The target is an HTH marR-type domain-containing protein.

Target sequence: MPTPEAAAIAAELRTAMSKLTRRVKHEDRIPLGQVAVLGALDRDGAMTTSELAADQRVRPQSMARAVGLLMEQNLVTRRAHPTDGRKSLVELSDAGRAALDAERGRRVGWLAQAIEDELTDRERTLLAESAALLERLATR

Starting binder: GDDEDEEAIDAQIENAVREVLDSAPEASRAFLFLLLLIEFFSFVYERAKEISGDEDAELSPEEEEELFRRFMRFYRRLLRERRRRR

Predicted starting complex, target first:
Amino acid sequence: MPTPEAAAIAAELRTAMSKLTRRVKHEDRIPLGQVAVLGALDRDGAMTTSELAADQRVRPQSMARAVGLLMEQNLVTRRAHPTDGRKSLVELSDAGRAALDAERGRRVGWLAQAIEDELTDRERTLLAESAALLERLATR
Amino acid sequence: GDDEDEEAIDAQIENAVREVLDSAPEASRAFLFLLLLIEFFSFVYERAKEISGDEDAELSPEEEEELFRRFMRFYRRLLRERRRRR
């Protein structure tokens, strides 16, 4: 059974996480299924829709829908598979790479700017130490 | 049904958080932990609003605690996967 002090710290941590998360609002966020596909294509290169579905562990019809939406937005393109004419490769377009880079920049930029604007060098050290402690508290 | 939607949502969130890991490949562990934590919870809250149709949808304290445990398990898995690739 946790001590009263430990229970209080856990409650305070949960409250702080909730408040911090609510401050980070990504109104222009790329939808979950779409951003993951863009990321996989950036990381691993052109892939068939079947390879994407397996990589993302989602159903083929869900992946086909996500790829279709990305194509409508010109964020991905298709080209013929080099060895199997019945297949096509999905690949990241220039616009898709720019959209992904902007999404990544927004995530990092918000957090880095908040740390820069609101914390002293000493407080940045405390934050880093606190994050390391939280990592150590991960469930075995 | 609803079970199918929940399974797809879980995979989508995990896949999106895995993509977030690539946002700052040279960042410190602490920065990555905070970034992943923030994005994970943000994805879950946004998905909950989308499903409910309520822009003010919130998780209960019990749901938030369970979500934190789920995040910590996922984060440890990500760290193990990165070590094996090095």
């Amino acid at each position: 059974m946790p001590t009263p002090e430990a229970a209080a710290i856990a409650a305070e941590l949960r409250t702080a996480m909730s408040k911090l998360t609510r401050r980070v609002k990504h109104e222009d966020r790329i939808p979950l299924g779409q951003v993951a596909v863009l990321g996989a294509l950036d990381r691993d290169g052109a892939m068939t829709t079947s390879e994407l579905a397996a990589d993302q562990r989602v159903r083929p019809q869900s992946m086909a829908r996500a790829v279709g939406l990305l194509m409508e937005q010109n964020l991905v393109t298709r080209r013929a598979h080099p060895t199997d004419g019945r297949k096509s490769l999905v690949e990241l377009s220039d616009a898709g790479r720019a959209a992904l880079d902007a999404e990544r920049g927004r995530r990092v930029g918000w957090l880095a700017q908040a740390i820069e604007d609101e914390l002293t060098d000493r407080e940045r050290t405390l934050l880093a130490e606190s994050a390391a402690l939280l990592e150590r508290l991960a469930t075995r | 049904g609803d079970d199918e939607d929940e399974e797809a949502i879980d995979a989508q969130i995990e896949n999106a958080v895995r993509e977030v890991l690539d946002s700052a490949p040279e960042a410190s562990r602490a920065f990555l932990f905070l970034l992943l934590l923030i994005e994970f919870f943000s994805f879950v809250y946004e998905r909950a609003k989308e499903i409910s149709g309520d822009e003010d949808a919130e998780l209960s304290p019990e749901e938030e605690e369970e979500l934190f445990r789920r995040f910590m398990r996922f984060y440890r898995r990500l760290l193990r996967e990165r070590r094996r690739r090095r």

Every complex here is a computed model, and every binding outcome is a prediction rather than a measurement.

## Mutant 1

How might one sum up the predicted effect of E14S, A24M, L35E and S42F on binding? A steep decline from the starting design.

The binder no longer settles into a reliable position. Its Leu35 originally rests against target Arg107 and Leu111, and its Glu14 pairs with target Arg57. Burying a charge at 35 or crowding position 42 could be responsible, but neither change is tested alone.

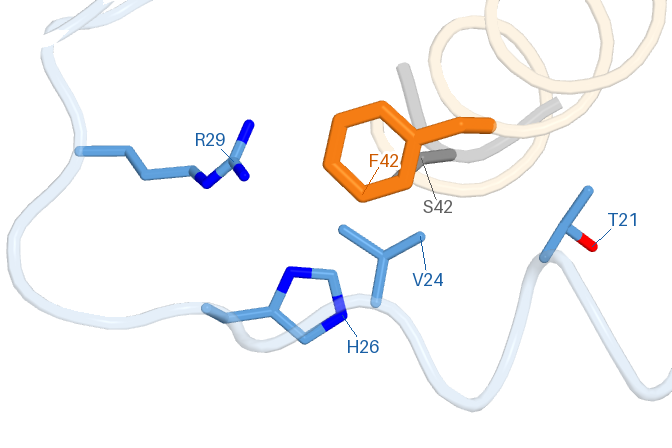
S42F near target Thr21, Val24, His26 and Arg29, with the old side chain gray, the new one orange and target residues blue. Only one of the repeated predictions is pictured each time, with dashes for its possible hydrogen bonds; the description keeps to bonds found in a majority of the models.

## Mutant 2

What does E19W do to binding? It strengthens predicted binding, and this mutant becomes the current lead.

Binder Glu19 forms salt bridges with target Arg104 and Arg107. Tryptophan instead lies against target Leu32, Val35, Leu100, Glu103 and Arg104, and the binder shifts. The broad ring probably suits this partly nonpolar patch.

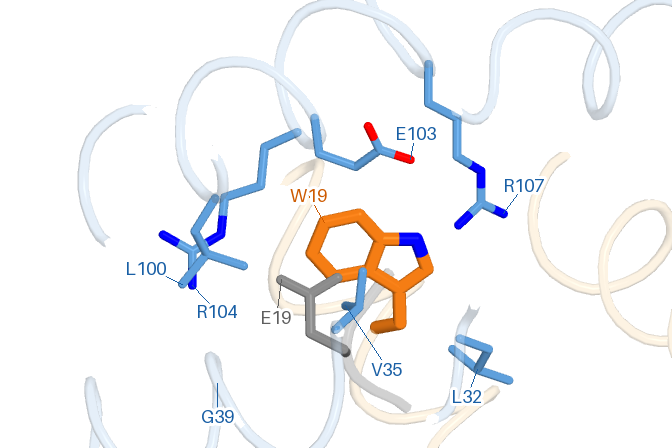
E19W among target Leu32, Val35, Leu100, Arg104 and Arg107.

## Mutant 3

Does E14R leave binding intact? Yes, predicted binding is essentially untouched, and the change is not kept.

Binder position 14 trades its salt bridge with target Arg57 for a hydrogen bond to the backbone of target Asp55. That bond may offset the cost of bringing two positive charges together.

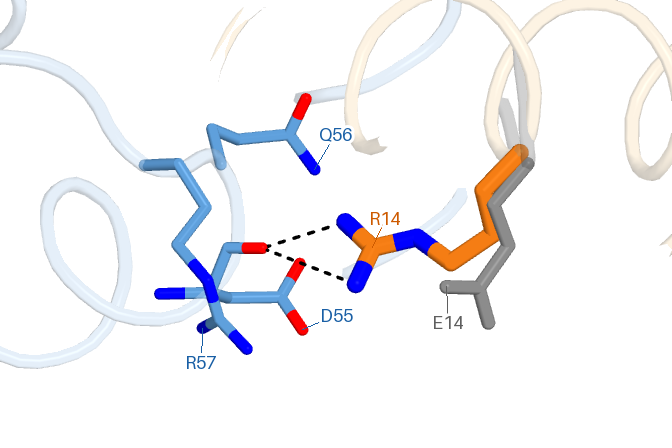
E14R beside target Asp55, Gln56 and Arg57.

## Mutant 4

Is F31W predicted to bind more strongly? No, it appears comparable, so Phe31 stays.

Binder Phe31 touches target Val108, Leu111 and Ile115, whereas tryptophan keeps only Ile115. The larger ring seems to add nothing on this hydrophobic surface.

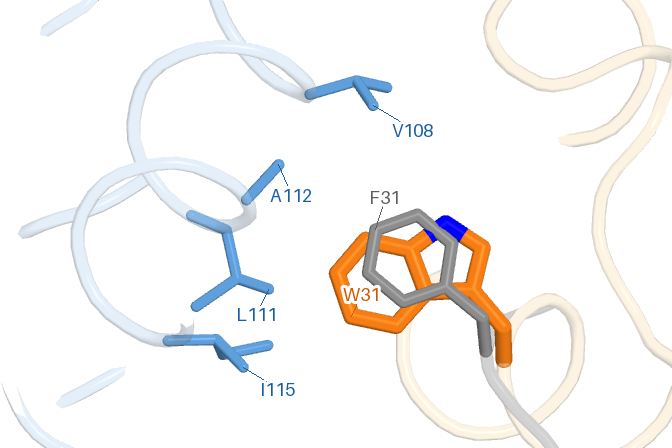
F31W with target Val108, Leu111, Ala112 and Ile115.

## Mutant 5

What, in brief, follows from A11D, N15H and A24V? A large drop in predicted binding.

Binder Asp11 still meets target Arg57, and binder His15 preserves the contact with target Ala36 and the hydrogen bond to Gln56. In the binder's loop, Val24 presses on target Val108, which alanine only grazes. These contacts do not explain the loss.

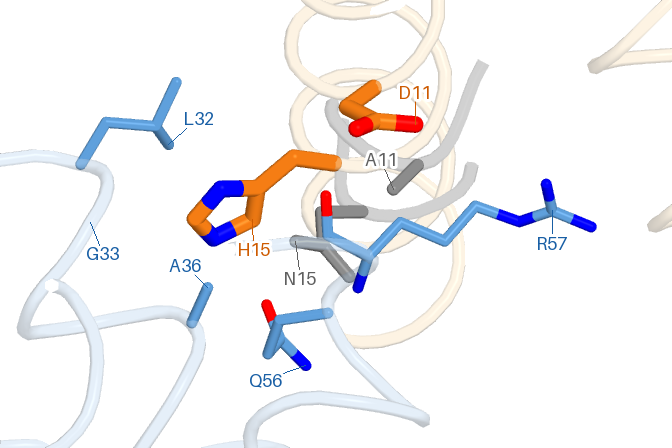
N15H and A11D near target Ala36, Gln56 and Arg57.

## Mutant 6

What do E7K, R29E, L37M and I38V do to binding? They are predicted to weaken it.

Binder position 29 loses its salt bridge with target Glu135, and methionine at 37 fails to reproduce leucine's packing against target Met17 and Leu134. Either could matter. Binder Val38 keeps isoleucine's partners, and position 7 remains peripheral.

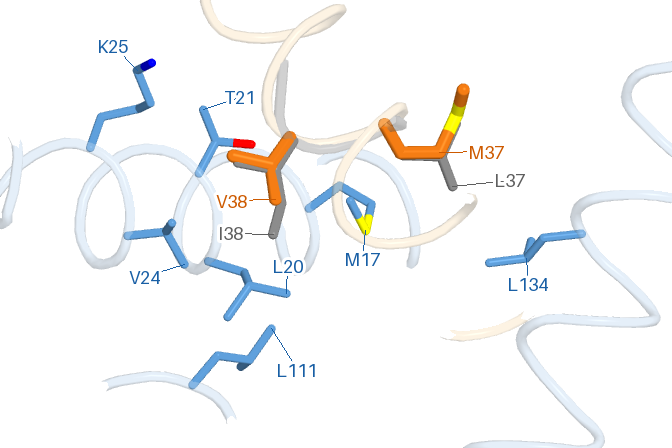
I38V and L37M with target Met17, Leu20, Thr21, Val24 and Leu134.

## Mutant 7

Does binding survive E14W, R18Q and F33S? Yes, it is computed to stay level, and the current lead stands.

Binder Trp14 packs against target Arg57 in place of a salt bridge, while binder Gln18 replaces a like-charge encounter with a hydrogen bond to target Arg43. Binder Ser33 gives up packing against target Leu134 and Ala138 but hydrogen-bonds to Glu135. Gains and losses may cancel.

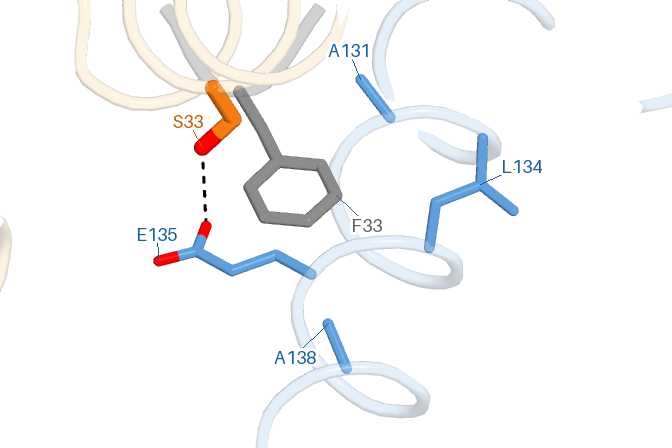
F33S beside target Leu134, Glu135 and Ala138.

## Mutant 8

Is the mutant with A24L, R29E and R76K predicted to bind more strongly? No, it appears far weaker.

Binder Glu29 faces target Glu135, turning a salt bridge into likely repulsion. Binder Leu24 adds bulk against target Val108, while position 76 still only brushes target Thr139. Both the charge reversal and the larger loop residue are plausible causes.

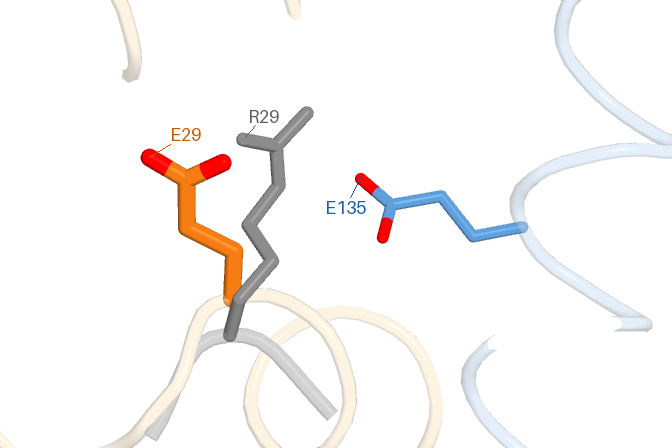
R29E opposite target Glu135.

## Mutant 9

What is the predicted consequence of V20Q for binding? Collapse.

Binder Val20 makes only a glancing contact with target Arg107, yet with glutamine the model finds no convincing placement for the binder. Valine may support the binder's own helix packing, though the interface contacts cannot establish that.

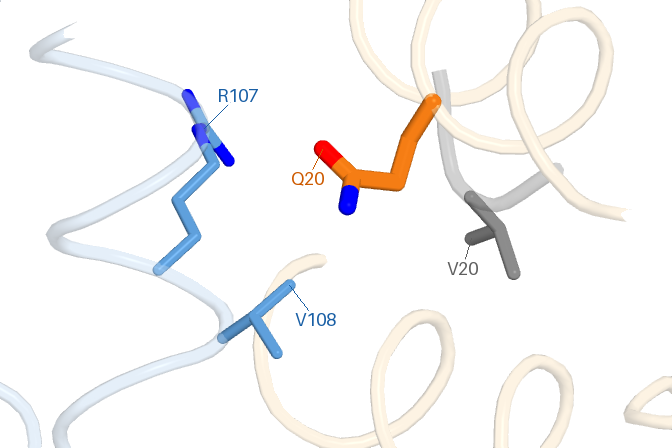
V20Q near target Arg107 and Val108.

## Mutant 10

How do E7I, A16D, L37I and F41G affect binding? They weaken it greatly in the prediction.

Glycine removes the binder ring that covers target Met17 and Thr21, and binder Ile37 loses target Leu134. Binder Asp16 puts a charge near target Leu32. Lost hydrophobic packing probably outweighs the new contact between binder Ile7 and target Arg57.

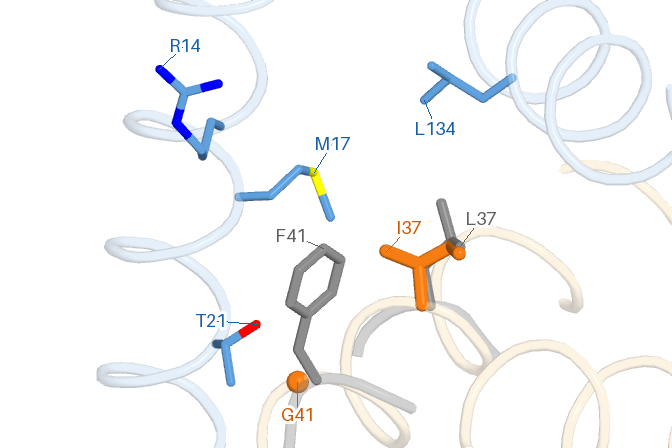
L37I and F41G with target Met17, Thr21 and Leu134.

## Mutant 11

Does L34A leave binding intact? No, it impairs predicted binding.

Binder Leu34 reaches target Leu127, while alanine has no lasting contact with the target. This single change suggests that the site needs a nonpolar side chain long enough to span the gap.

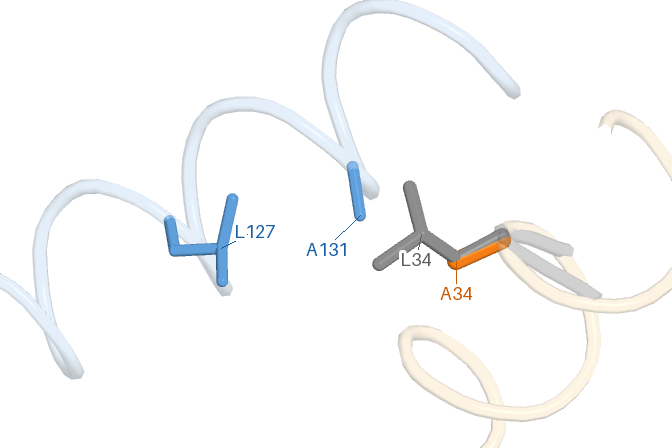
L34A near target Leu127 and Ala131.

## Mutant 12

Are E7A, A8V, R18Y and Y45M expected to tighten binding? Yes, this mutant appears stronger and becomes the current lead.

Binder Met45 lies along target Ser18, Thr21 and Arg22, where tyrosine has no stable contact. Binder Tyr18 stays against target Arg43 without arginine's repelling charge. Binder Ala7 now meets target Arg57, which position 8 still only skims. Better packing and reduced repulsion may both contribute.

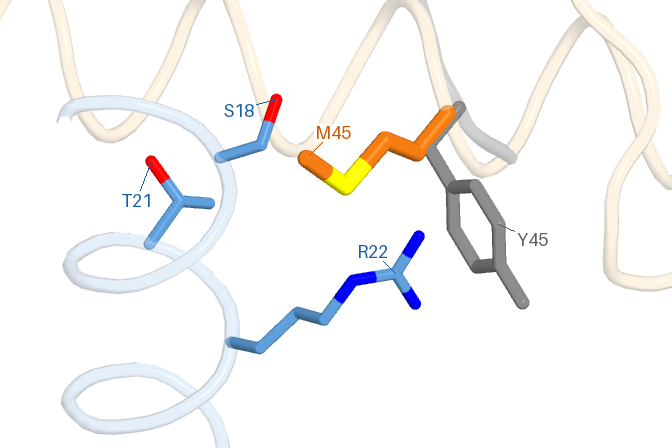
Y45M alongside target Ser18, Thr21 and Arg22.

## Mutant 13

What is the short verdict on W19D, R29G and S42D? A sharp fall in modelled binding.

Binder Asp19 exchanges broad packing for salt bridges with target Arg104 and Arg107. Binder Gly29 loses target Glu135, binder Asp42 loses target Lys25, and the whole binder shifts. Disturbing three separate patches probably costs more than the new bridges return.

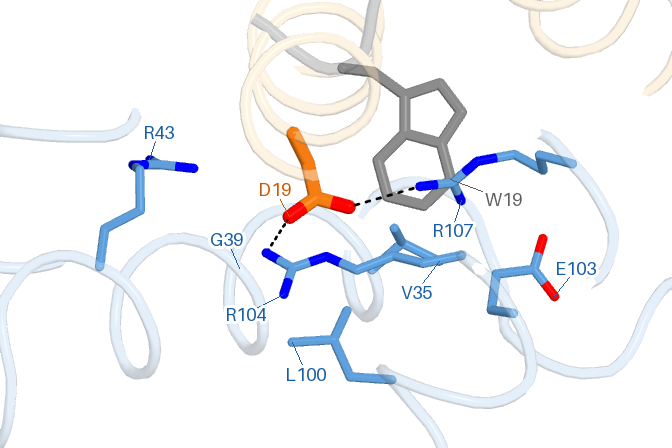
W19D among target Val35, Leu100, Arg104 and Arg107.

## Mutant 14

What do E14R, V44L and F74R do to binding? They strengthen it in the prediction, and all three enter the current lead.

Binder Arg14 leaves target Arg57 for a salt bridge and backbone hydrogen bond with Asp55, despite nearby Arg43. Binder positions 44 and 74 stay off the interface, but new salt bridges link binder Glu46 and Asp56 to target Lys25 and Arg22, respectively. Since E14R alone is neutral in mutant 3, the gain may depend on the altered background or on indirect effects.

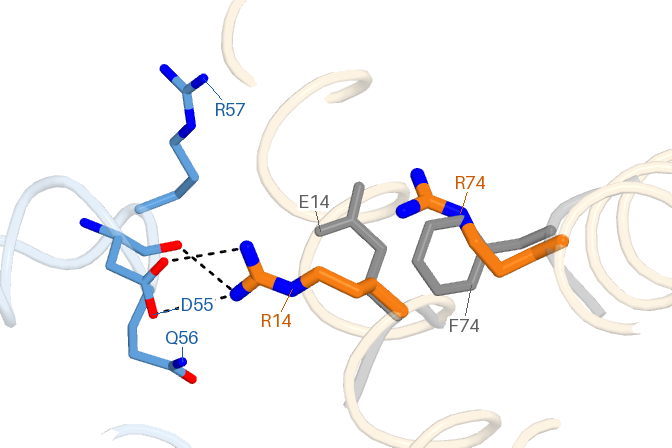
E14R and F74R, shown with target Asp55, Gln56 and Arg57.

## Mutant 15

Do N15R, Y18Q, E46I and M72G leave binding intact? No, they are predicted to impair it.

Binder Arg15 touches target Leu32, Ala36 and Gln56 but lacks asparagine's hydrogen bond. The other changes, in order, loosen contact with target Arg43, break the bridge to Lys25 and remove packing against Ala138. These losses may add up.

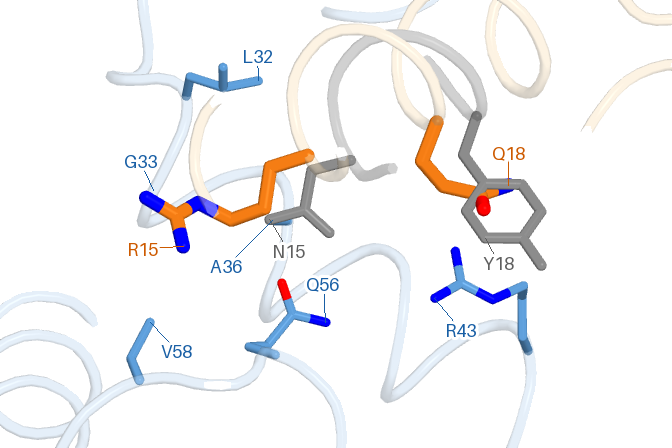
N15R and Y18Q near target Leu32, Ala36, Arg43 and Gln56.

## Mutant 16

Is the mutant with W19E, E46D and E81R predicted to bind more strongly? No, it appears comparable and is not carried forward.

Binder Glu19 keeps target Val35 and pairs with Arg104, binder Asp46 preserves the bridge to target Lys25, and position 81 has no regular partner. Tryptophan's earlier advantage thus seems to depend on context, perhaps fading as other contacts accumulate.

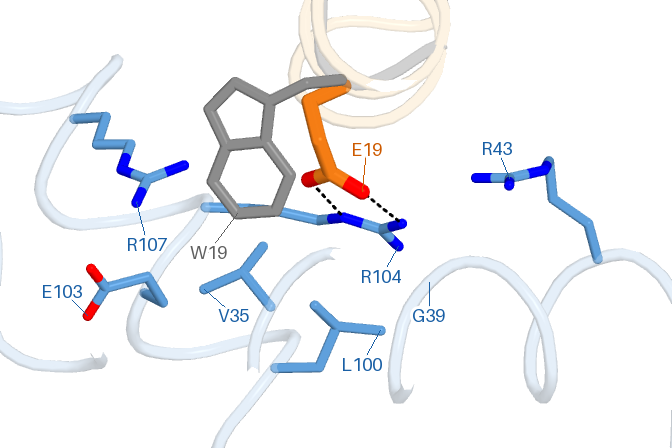
W19E among target Val35, Leu100, Glu103 and Arg104.

## Mutant 17

What effect is R76Q expected to have on binding? None.

Arginine and glutamine at this binder position both scarcely reach target Thr139, so little seems to be at stake. The current lead keeps Arg76.

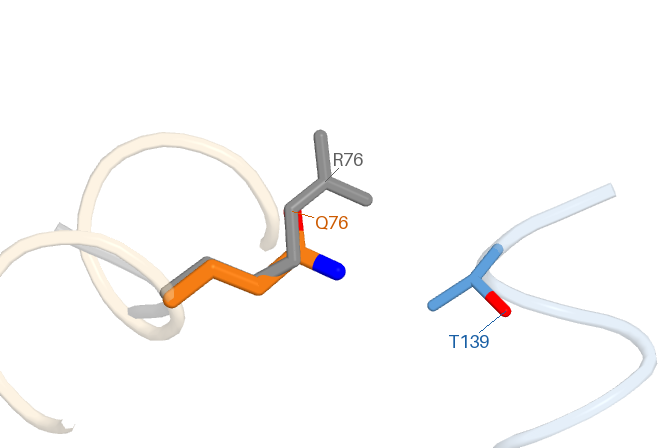
R76Q near target Thr139.

## Mutant 18

What happens to binding with A7D, V8D, F41E and S42D? It is predicted to weaken severely.

Binder positions 7 and 8 largely lose their packing against target Arg57. Binder Glu41 touches target Ser18 and Thr21 but abandons Arg14 and Met17. Binder Asp42 gains a salt bridge with target Lys25, apparently too little to offset replacing three nonpolar side chains with acids.

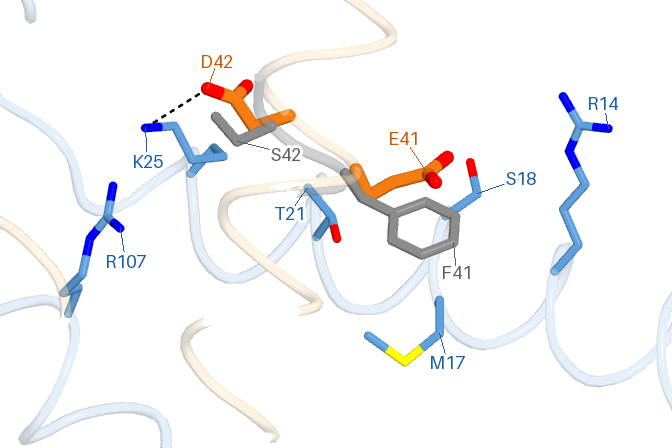
F41E and S42D with target Arg14, Met17, Ser18, Thr21 and Lys25.

## The resulting design

Mutant 14 is the best overall and is predicted to bind far better than the start. It carries E7A, A8V, E14R, R18Y, E19W, V44L, Y45M and F74R.

Final binder: GDDEDEAVIDAQIRNAVYWVLDSAPEASRAFLFLLLLIEFFSFLMERAKEISGDEDAELSPEEEEELFRRFMRRYRRLLRERRRRR

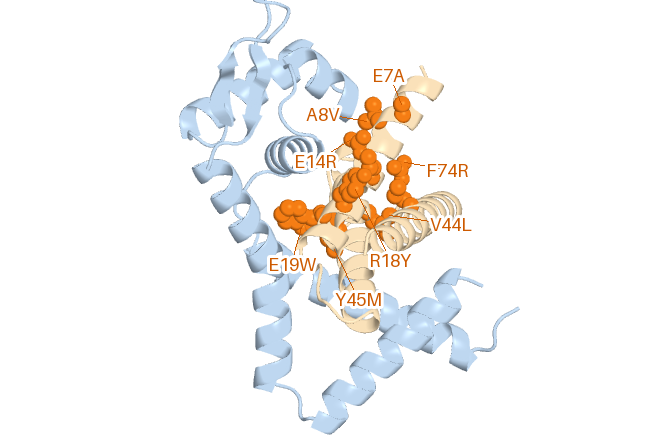
The whole final complex, with the target pale blue, the binder pale orange and side chains that differ from the start as orange spheres.

## What this target wants

The predictions favor a hydrophobic face on the binder's second helix. Phe31, Leu34, Leu37, Ile38, Phe41 and Met45 cover the target's surface around Met17, Thr21, Leu111 and Leu134. Shortening Leu34 is costly on its own, while enlarging Phe31 brings nothing.

On the first helix, they favor valine over glutamine at 20 and accommodate an uncharged residue at 18 beside target Arg43. Position 19 suits tryptophan, although glutamate appears comparable in a later mutant. Around the edges, the best model matches charges, pairing binder Arg14, Arg29 and Glu46 with target Asp55, Glu135 and Lys25, respectively.

The predictions also caution against enlarging binder Ala24, replacing Arg29 or Leu37, removing the Phe41 ring, or putting aspartate or phenylalanine at 42. Each appears only in mutants predicted to be weaker, though always alongside other changes, so its individual cost remains uncertain.